Antibody replacements against a Hydrocarboniphaga protein

A phenylalanine, flanked in sequence by glutamate and aspartate, marks the site studied here on a putative polyhydroxyalkanoic acid system protein from Hydrocarboniphaga. The binder is an antibody Fv. All structures and outcomes below are computed predictions, and real binding may differ.

Target: MADIEVVRAHGRSVAEARQIVDGLIGKLAKEFDLKHAWDGDTLKFERSGLSGQMAITAQDVKISAKLGMLLKPMKGRIEKEILGMLDRKLA

Starting binder: VH: QVQLKQSGPGLVQPSQSLSITCTVSGFSLTSHSVHWVRQSPGKGLEWLGVIRSDGKTNYNTPFTSRLSINKDNSKSQVFFKMNSLQSNDTAIYYCAREDPLGLMVMDYWGQGTLVTVSA VL: DILLTQSPVILSVSPGERVSFSCRASQSQILGSHWYQQRTNGSPRLLIKYADILADGIPSRFSGSGSGTDFTLSINSVESEDIADYYCQQGNTKLVTFGAGTKLELK

Modelled complex:
């Protein structure tokens, strides 16, 4: 079970959605010290205590993450901020 | 009991080097990163850099050319060296442990080392 | 770069009063602000981490709140031992930034 699940329609091409996801992971990796890599149209990311993915389809961007014990108390805030950033980029 | 103990205060002539040893206890340098922060009346708290548990370092951009942080895991010691000191480098220098999550917050601090660079 | 603006510069309160410290960041940060106390001649002491998590050994009269760019440290009933300077901090893997501090003094 993922601790964080966010889904948003993007209304763009997959290539454009990939650029948006690249921007988002750039900020997340800088703040959370994440390693990340693309696997097809899915960006996978990880560090100790945090792992997940951002999957792009023709219609939406799906972000899921699993949190370790030390990050679980921050789940709601992390989810809200990711959603806010995604909504601003897709606006 | 987590402790970080720093070597004593220093009077430094302009253009000389500063060396401070931070000796830690109650945790391993292989499991926690150690940061260096200085404090001066003019600039307040200023982050200088970090040595990570794996030995990699990141330095604040203005200090990249003159700052060197090293450690000896077996002796539980972190070594801070800064070259080419000038009067505006007068400050209290601290070492501090990064919290267990490892996301740039410092949960235990050394006692500080006052460094005075003569004018 | 992240610029942190703390306000006010000085807070003067009576013992037992509630007090709040403000930290505004130039950029939004997901992990939030951290808060440190520094008494005269002392080292910084972590009070609050990740916006609202109380650090180990810190009295429950201290609390943190906020998100995005606006963060608050609160003491719900000030004690004489709380006389100190208070600093907020944010950062990422490239740069750690501190606010200029707010001095708490008793009337």
């Amino acid at each position: 079970m993922a601790d964080i699940e966010v889904v948003r329609a993007h209304g763009r091409s997959v290539a454009e959605a990939r650029q948006i996801v690249d921007g988002l992971i750039g900020k997340l990796a800088k703040e959370f010290d994440l390693k990340h890599a693309w696997d097809g149209d899915t960006l996978k990311f990880e560090r100790s205590g945090l792992s997940g993915q951002m999957a792009i389809t023709a219609q939406d961007v799906k972000i899921s993450a699993k949190l370790g014990m030390l990050l679980k108390p921050m789940k709601g805030r992390i989810e809200k901020e990711i959603l806010g950033m995604l909504d601003r980029k897709l606006a | 009991q987590v402790q970080l103990k720093q070597s004593g205060p220093g009077l430094v002539q302009p253009s000389q080097s500063l060396s401070i040893t931070c000796t830690v206890s109650g945790f391993s340098l292989t499991s926690h990163s150690v940061h260096w922060v200085r404090q001066s009346p003019g600039k307040g708290l200023e982050w200088l850099g970090v040595i990570r548990s794996d030995g990699k370092t990141n330095y604040n951009t203005p200090f990249t050319s003159r700052l060197s942080i090293n450690k000896d895991n077996s002796k539980s010691q972190v070594f801070f060296k800064m070259n080419s000191l000038q009067s505006n480098d007068t400050a209290i220098y601290y070492c501090a442990r990064e919290d267990p999550l490892g996301l740039m917050v410092m949960d235990y601090w050394g006692q500080g080392t006052l460094v005075t660079v003569s004018a | 770069d992240i610029l942190l603006t703390q306000s006010p510069v000085i807070l003067s309160v009576s013992p037992g009063e509630r007090v709040s410290f403000s930290c505004r960041a130039s950029q939004s940060q997901i992990l939030g602000s951290h808060w440190y106390q520094q008494r005269t001649n002392g080292s910084p002491r972590l009070l609050i981490k990740y916006a609202d998590i109380l650090a180990d050994g810190i009295p429950s009269r201290f609390s943190g709140s906020g998100s995005g760019t606006d963060f608050t440290l609160s003491i719900n009933s000030v004690e004489s031992e709380d006389i100190a300077d208070y600093y907020c901090q944010q950062g990422n893997t490239k740069l750690v930034t501190f606010g200029a501090g707010t001095k708490l003094e008793l009337k």

Numbering is sequential along each chain. Binder residues carry VH or VL, and unprefixed residues belong to the target.

At the start, VL I30 and VL L31 in CDR-L1 rest against E31 and F32, with VL I30 also reaching the helix bearing I78 and E81. CDR-H3 meets F32, R47, L70 and L71, CDR-L2 faces M74 and R77, and CDR-L3 lies along K30 and D33. Each variant is made from the running best, which changes only when a variant improves on it.

1. Is the variant with VH L103V, VL Y50W and VL K94E predicted to be stronger, weaker or unchanged? Result: A much weaker predicted binder. The original residues touch F32 and R47, M74 and R77, and K30, respectively. The variant has no reliable placement, so the shorter branch, larger ring and reversed charge cannot be judged separately.

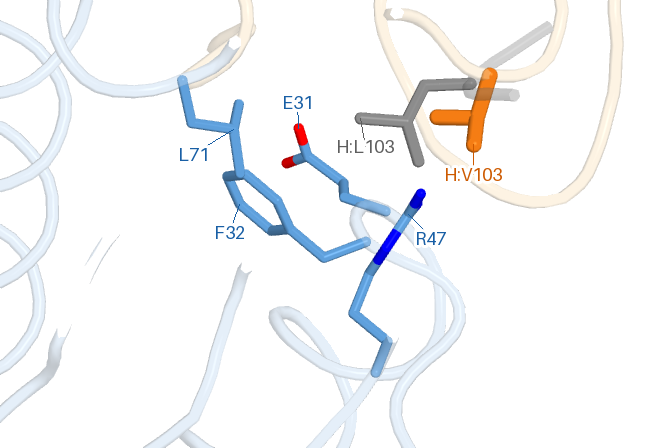
VH L103V overlaid on the earlier pose near F32 and R47, with the old side chain gray, the new one orange and target residues blue. In every panel, a dashed line is a polar contact in that particular model; the text follows the consensus of the predictions, so the two can differ.

2. Do VH R52W, VH D99L and VL T93V make the modelled binder less effective? Result: Yes, far less effective in the model. Tryptophan cannot keep the salt bridge from VH R52 to D33, and valine lacks threonine's hydroxyl for bonding to the K30 backbone. VH D99 has no consistent contact. Lost polar pairing may matter, but the new arrangement is uncertain.

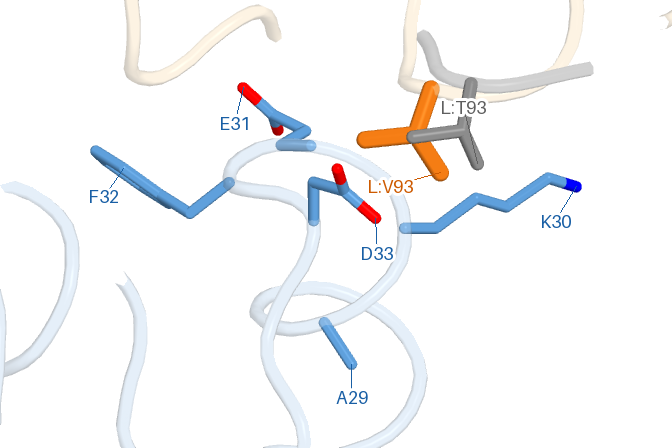
VL T93V overlaid on the earlier pose near K30 and D33.

3. Do VH L101E, VH L103A and VL K94Q reduce predicted affinity? Result: Yes, predicted affinity falls sharply. VH L101 lies against L70 and L71, VH L103 against F32, and VL K94 against K30. No dependable pose emerges, though a charge and a small methyl group plausibly suit the nonpolar patch less than the leucines do.

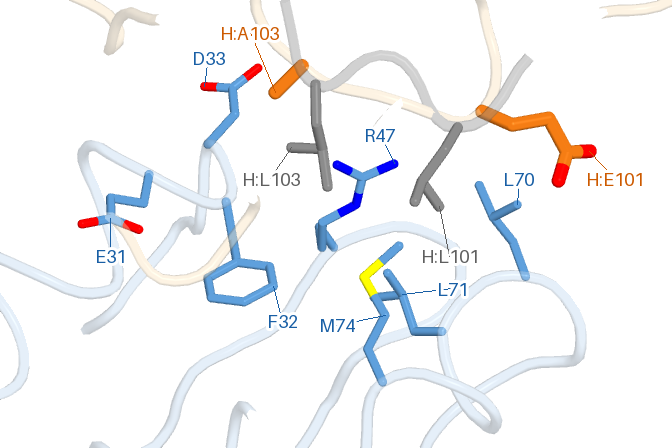
VH L101E and VH L103A with F32, R47, L70 and L71.

4. With only VL Q29L and VL T93A changed, does computed binding remain the same? Result: No, computed binding decreases. VL position 29 goes from grazing E31 to grazing E81. Alanine keeps the backbone hydrogen bond with K30 but loses the side-chain one. VL I30 and VL L31 also lose backbone bonds to E31, suggesting a disturbed CDR-L1.

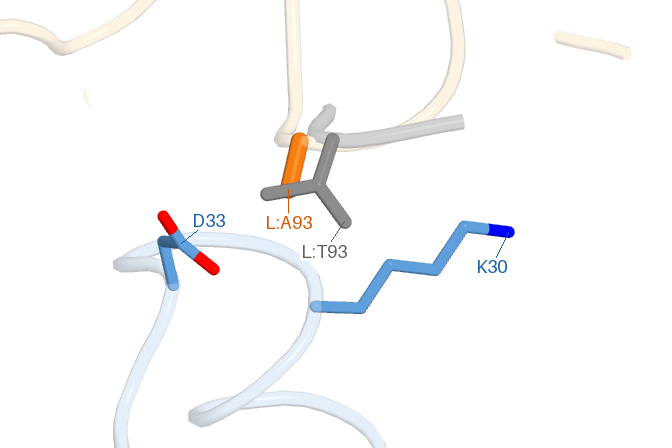
VL T93A beside K30 and D33.

5. Do VH E98D, VL I53Q and VL T93S give better predicted affinity than the running best? Result: Yes, better predicted affinity. Serine retains the hydroxyl and the bonds to K30. Glutamine only brushes M74, where isoleucine rested, while VL L31 gains contact there. VL I30 trades M85 for K27, and VH position 98 stays without regular contact. All three replacements carry forward, their separate effects unknown.

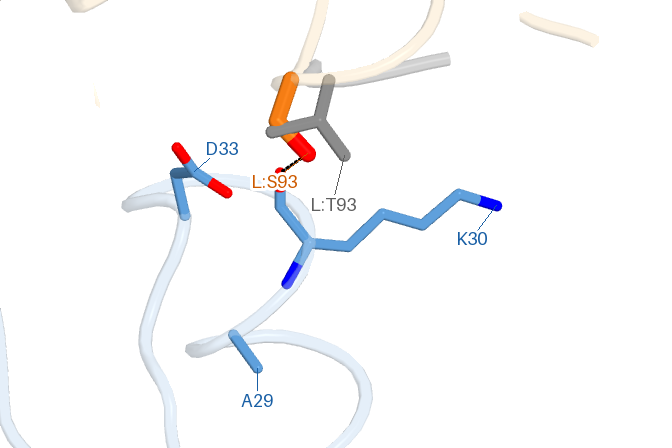
VL T93S beside A29, K30 and D33.

6. Is pairing VL Y50V with VL S93W predicted to be harmful or helpful? Result: Very harmful, by prediction. Valine keeps the M74 contact and adds a backbone bond to R77. Tryptophan still touches D33 but loses the bonds to K30, and contacts with K27, E31 and R47 loosen elsewhere. Its bulk may shift the fit.

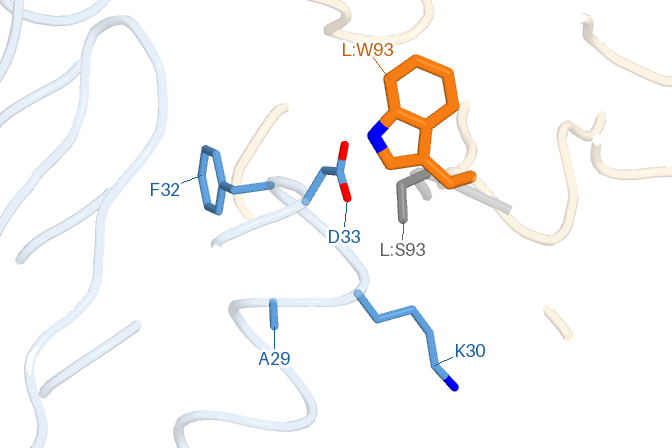
VL S93W with K30, F32 and D33.

7. Stronger, weaker or unchanged: where does the prediction put VL S28H, VL Y50W and VL Q53V? Result: A weaker predicted binder. Histidine preserves the bonds to K27 and E81, tryptophan stays on M74, and valine gives up light contact with P73 and M74. VL I30 exchanges I78 for M85. These modest shifts do not clearly explain the decline.

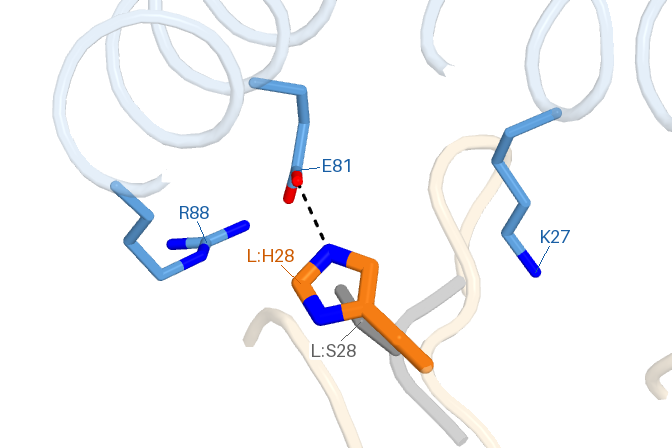
VL S28H with K27, E81 and R88.

8. Do VL I30S and VL L31F render the modelled binder less effective? Result: Yes, much less effective as modelled. The isoleucine spans F32 and I78, and the leucine spans F32 and M74. Serine offers little nonpolar surface and phenylalanine may crowd its neighbours, although there is no trustworthy pose to confirm either idea.

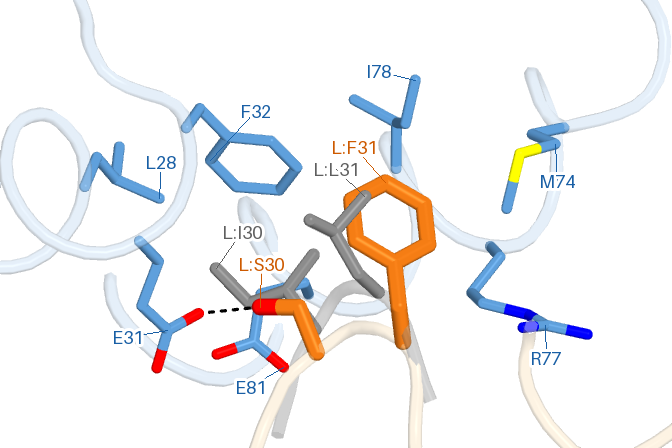
VL I30S and VL L31F with E31, F32, M74 and I78.

9. Do VH L101W and VH L103D lower expected affinity? Result: Yes, expected affinity drops steeply. A bulky ring replaces the leucine on L70 and L71, and a charge replaces the one on F32 and R47. The new contacts are unresolved, but aspartate may be costly to bury beside F32, even with an arginine nearby.

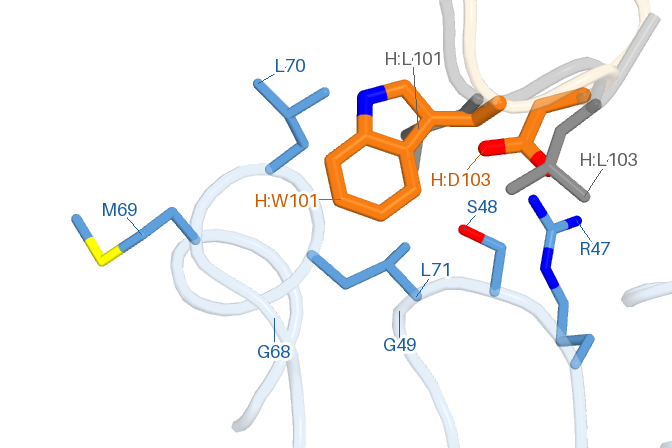
VH L101W and VH L103D overlaid on the earlier pose near R47, L70 and L71.

10. If VH L103F and VL S28K are the only differences, does predicted binding hold steady? Result: No, it is predicted to decrease. Phenylalanine keeps F32 and R47 and adds L71. Lysine swaps serine's hydrogen bonds to K27 and E81 for a salt bridge with E81, but approaches the positive R88. Repulsion, or VL I30 leaving K27, may outweigh the gains.

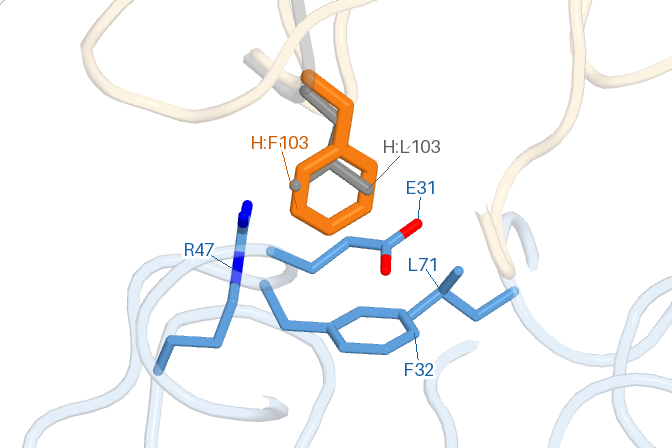
VH L103F with F32, R47 and L71.

11. Do VH L101Y, VH L103P and VL Y50T improve on the running best's computed affinity? Result: No, far poorer computed affinity. The replaced residues cover L70, L71, F32 and M74, much of the site's nonpolar surface. Proline may also reshape CDR-H3, but the variant cannot be placed with confidence.

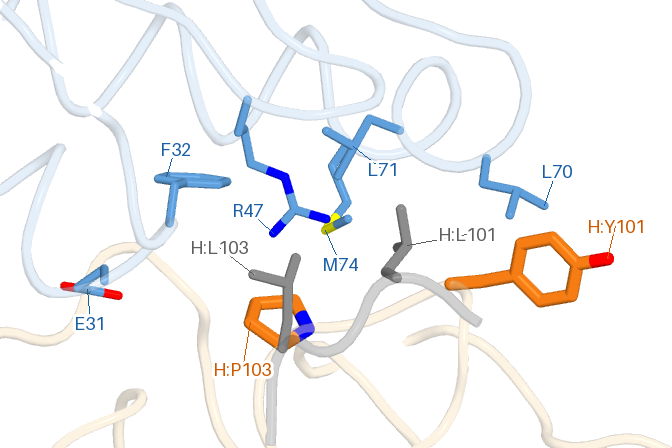
VH L101Y and VH L103P overlaid on the earlier pose near F32, L70 and L71.

12. Are VH G102D, VH L103T and VL S93R expected to harm or help? Result: Considerable harm is expected. Aspartate sits near the negative D33, where glycine had no regular contact. Arginine keeps the backbone bond with K30 but approaches the positive R47, and threonine loses leucine's hold on F32. Like charges and reduced packing plausibly both contribute.

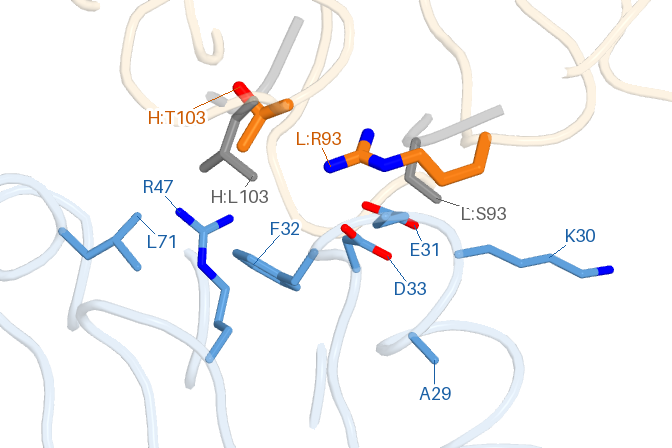
VL S93R and VH L103T with K30, F32, D33 and R47.

13. Do VH P100V, VL Q29I and VL V96A make a stronger, weaker or unchanged binder in the model? Result: A stronger modelled binder. Before and after, VH position 100 skims L70, VL position 29 skims E31, and VL position 96 has no lasting contact. The contacts leave the gain unexplained. All three replacements join the running best.

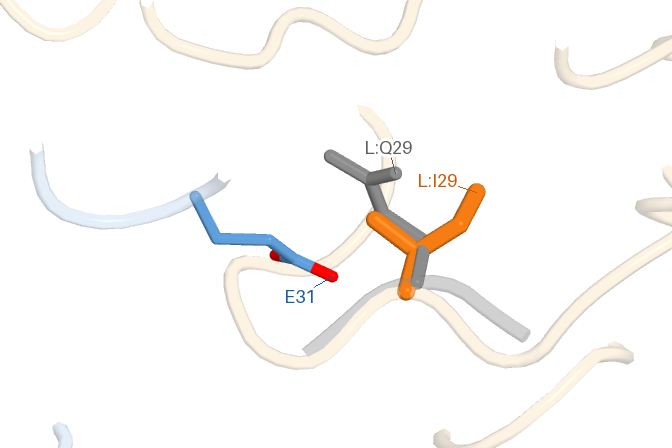
VL Q29I beside E31.

14. Do VH L101F, VL I30V and VL N92G make predicted binding less effective? Result: Yes, predicted binding is far less effective. The original residues meet L70 and L71, the surface around F32 and I78, and K30, respectively. Both nonpolar positions stay nonpolar, so shape may matter, but glycine could also be responsible, and the pose is uncertain.

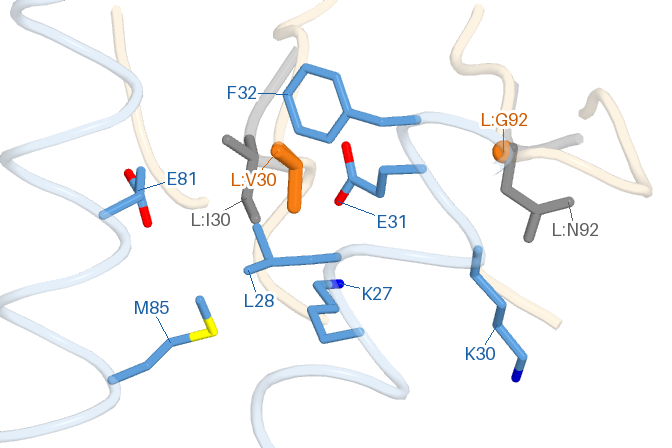
VL I30V and VL N92G overlaid on the earlier pose near K30, E31, F32 and E81.

15. Do VL S28N, VL G32Q and VL Y50F reduce computed affinity? Result: Yes, computed affinity decreases greatly. VL S28 bonds to K27 and E81, VL G32 grazes R77, and VL Y50 meets M74 and R77. Glutamine may need room that glycine does not, though no convincing complex forms to show this.

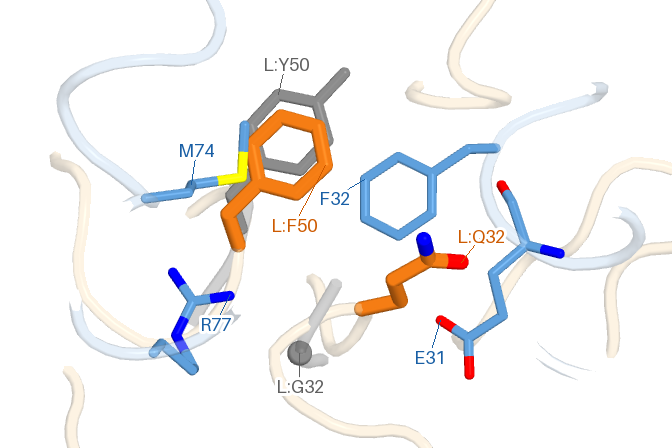
VL Y50F and VL G32Q overlaid on the earlier pose near M74 and R77.

16. With just VL I30L and VL G32A, is binding expected to stay the same? Result: No, a large decrease is expected. Leucine moves the branch point of the side chain lying against F32 and I78, while alanine adds a methyl group near R77. The placement is unreliable, but such sensitivity to small changes suggests a closely fitted CDR-L1.

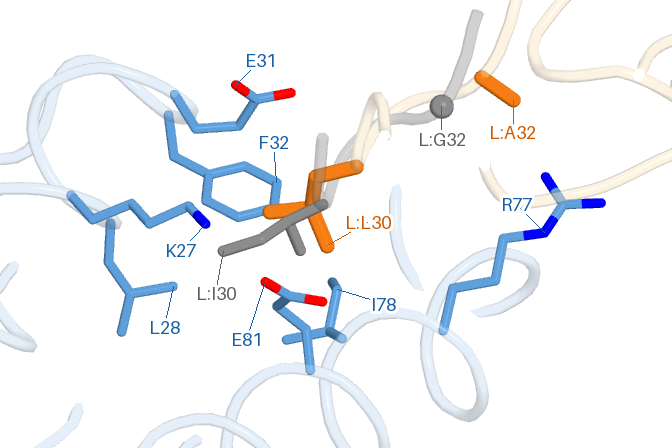
VL I30L and VL G32A with F32, R77 and I78.

17. Do VH L101I, VL D52I and VL N92G yield better modelled affinity than the running best? Result: No, much poorer modelled affinity. VH I101 preserves the contacts with R47, L70 and L71. VL I52 cannot form aspartate's salt bridge to R77, VL G92 only skirts K30, and VL L31 loses its backbone bond to R77. These losses seem the likelier causes.

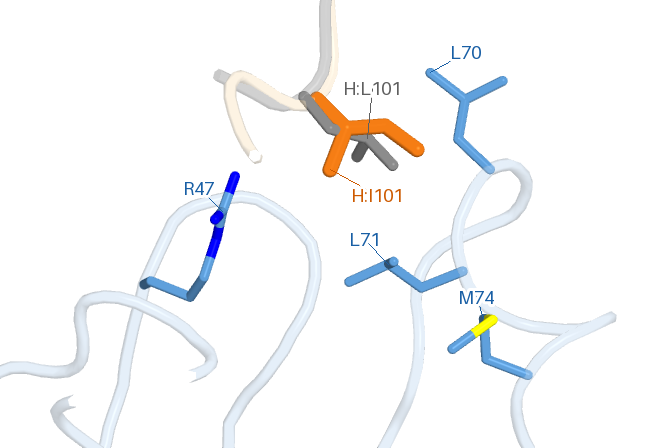
VH L101I with R47, L70 and L71.

18. Is combining VH M104G with VL L95S harmful or helpful in the prediction? Result: Helpful, as predicted. Neither position touches the target consistently, before or after. VL N92 gains contact with E31, while hydrogen bonds from VL G68 to E81 and from VL S93 to K30 disappear. The loops may settle differently, but the contacts do not account for the improvement. Both replacements are kept.

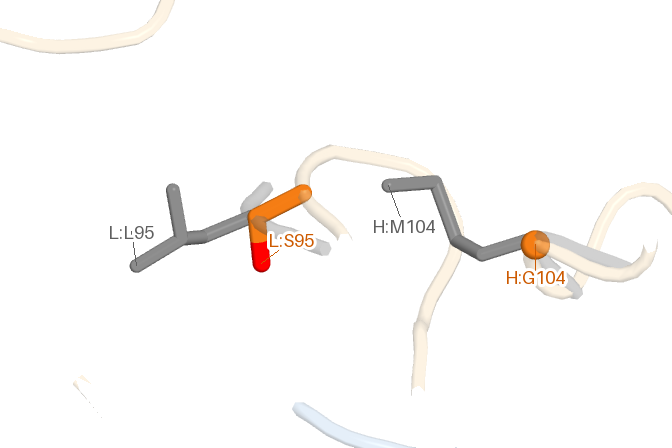
VH M104G and VL L95S, with no target residue close enough to draw.

Variant 18 is the overall best, with a confidently modelled interface and far better predicted binding than the start. It carries VH E98D, VH P100V, VH M104G, VL Q29I, VL I53Q, VL T93S, VL L95S and VL V96A.

Final binder: VH: QVQLKQSGPGLVQPSQSLSITCTVSGFSLTSHSVHWVRQSPGKGLEWLGVIRSDGKTNYNTPFTSRLSINKDNSKSQVFFKMNSLQSNDTAIYYCARDDVLGLGVMDYWGQGTLVTVSA VL: DILLTQSPVILSVSPGERVSFSCRASQSIILGSHWYQQRTNGSPRLLIKYADQLADGIPSRFSGSGSGTDFTLSINSVESEDIADYYCQQGNSKSATFGAGTKLELK

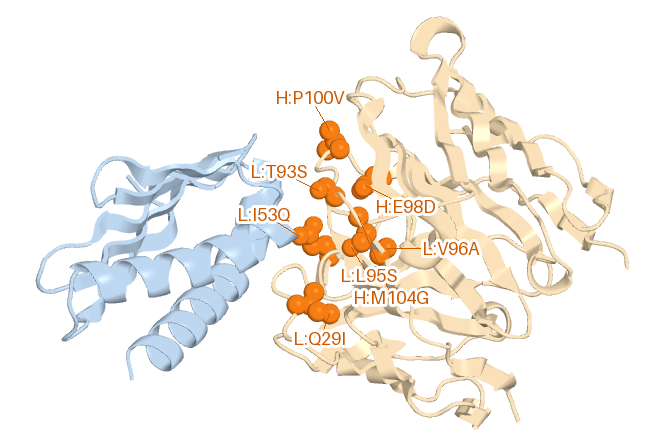
The final complex, with the target pale blue, the binder pale orange and side chains that differ from the start as orange spheres.

The predictions favor aliphatic side chains over this target's nonpolar surface: VL I30 against F32 and I78, VL L31 and VH L103 against F32, and VH L101 against L70 and L71. Backbone hydrogen bonds to E31, R77 and R47 accompany that packing.

Around this core, they favor an acid at VL position 52 for R77, tyrosine at VL position 50 for M74, asparagine at VL position 92 near E31, small polar serines at VL positions 28 and 93, and glycine at VL position 32. Framework residue VL S67 also meets R77 and K80. Because the replacements come in groups, each preference is an inference.

Predicted gains come from variants that leave the core residues alone and alter peripheral or noncontacting ones. The changes to avoid appear to be resizing or charging the core side chains, adding bulk at VL position 32 or 93, removing the salt bridge to R77, and placing like charges near D33, R47 or R88.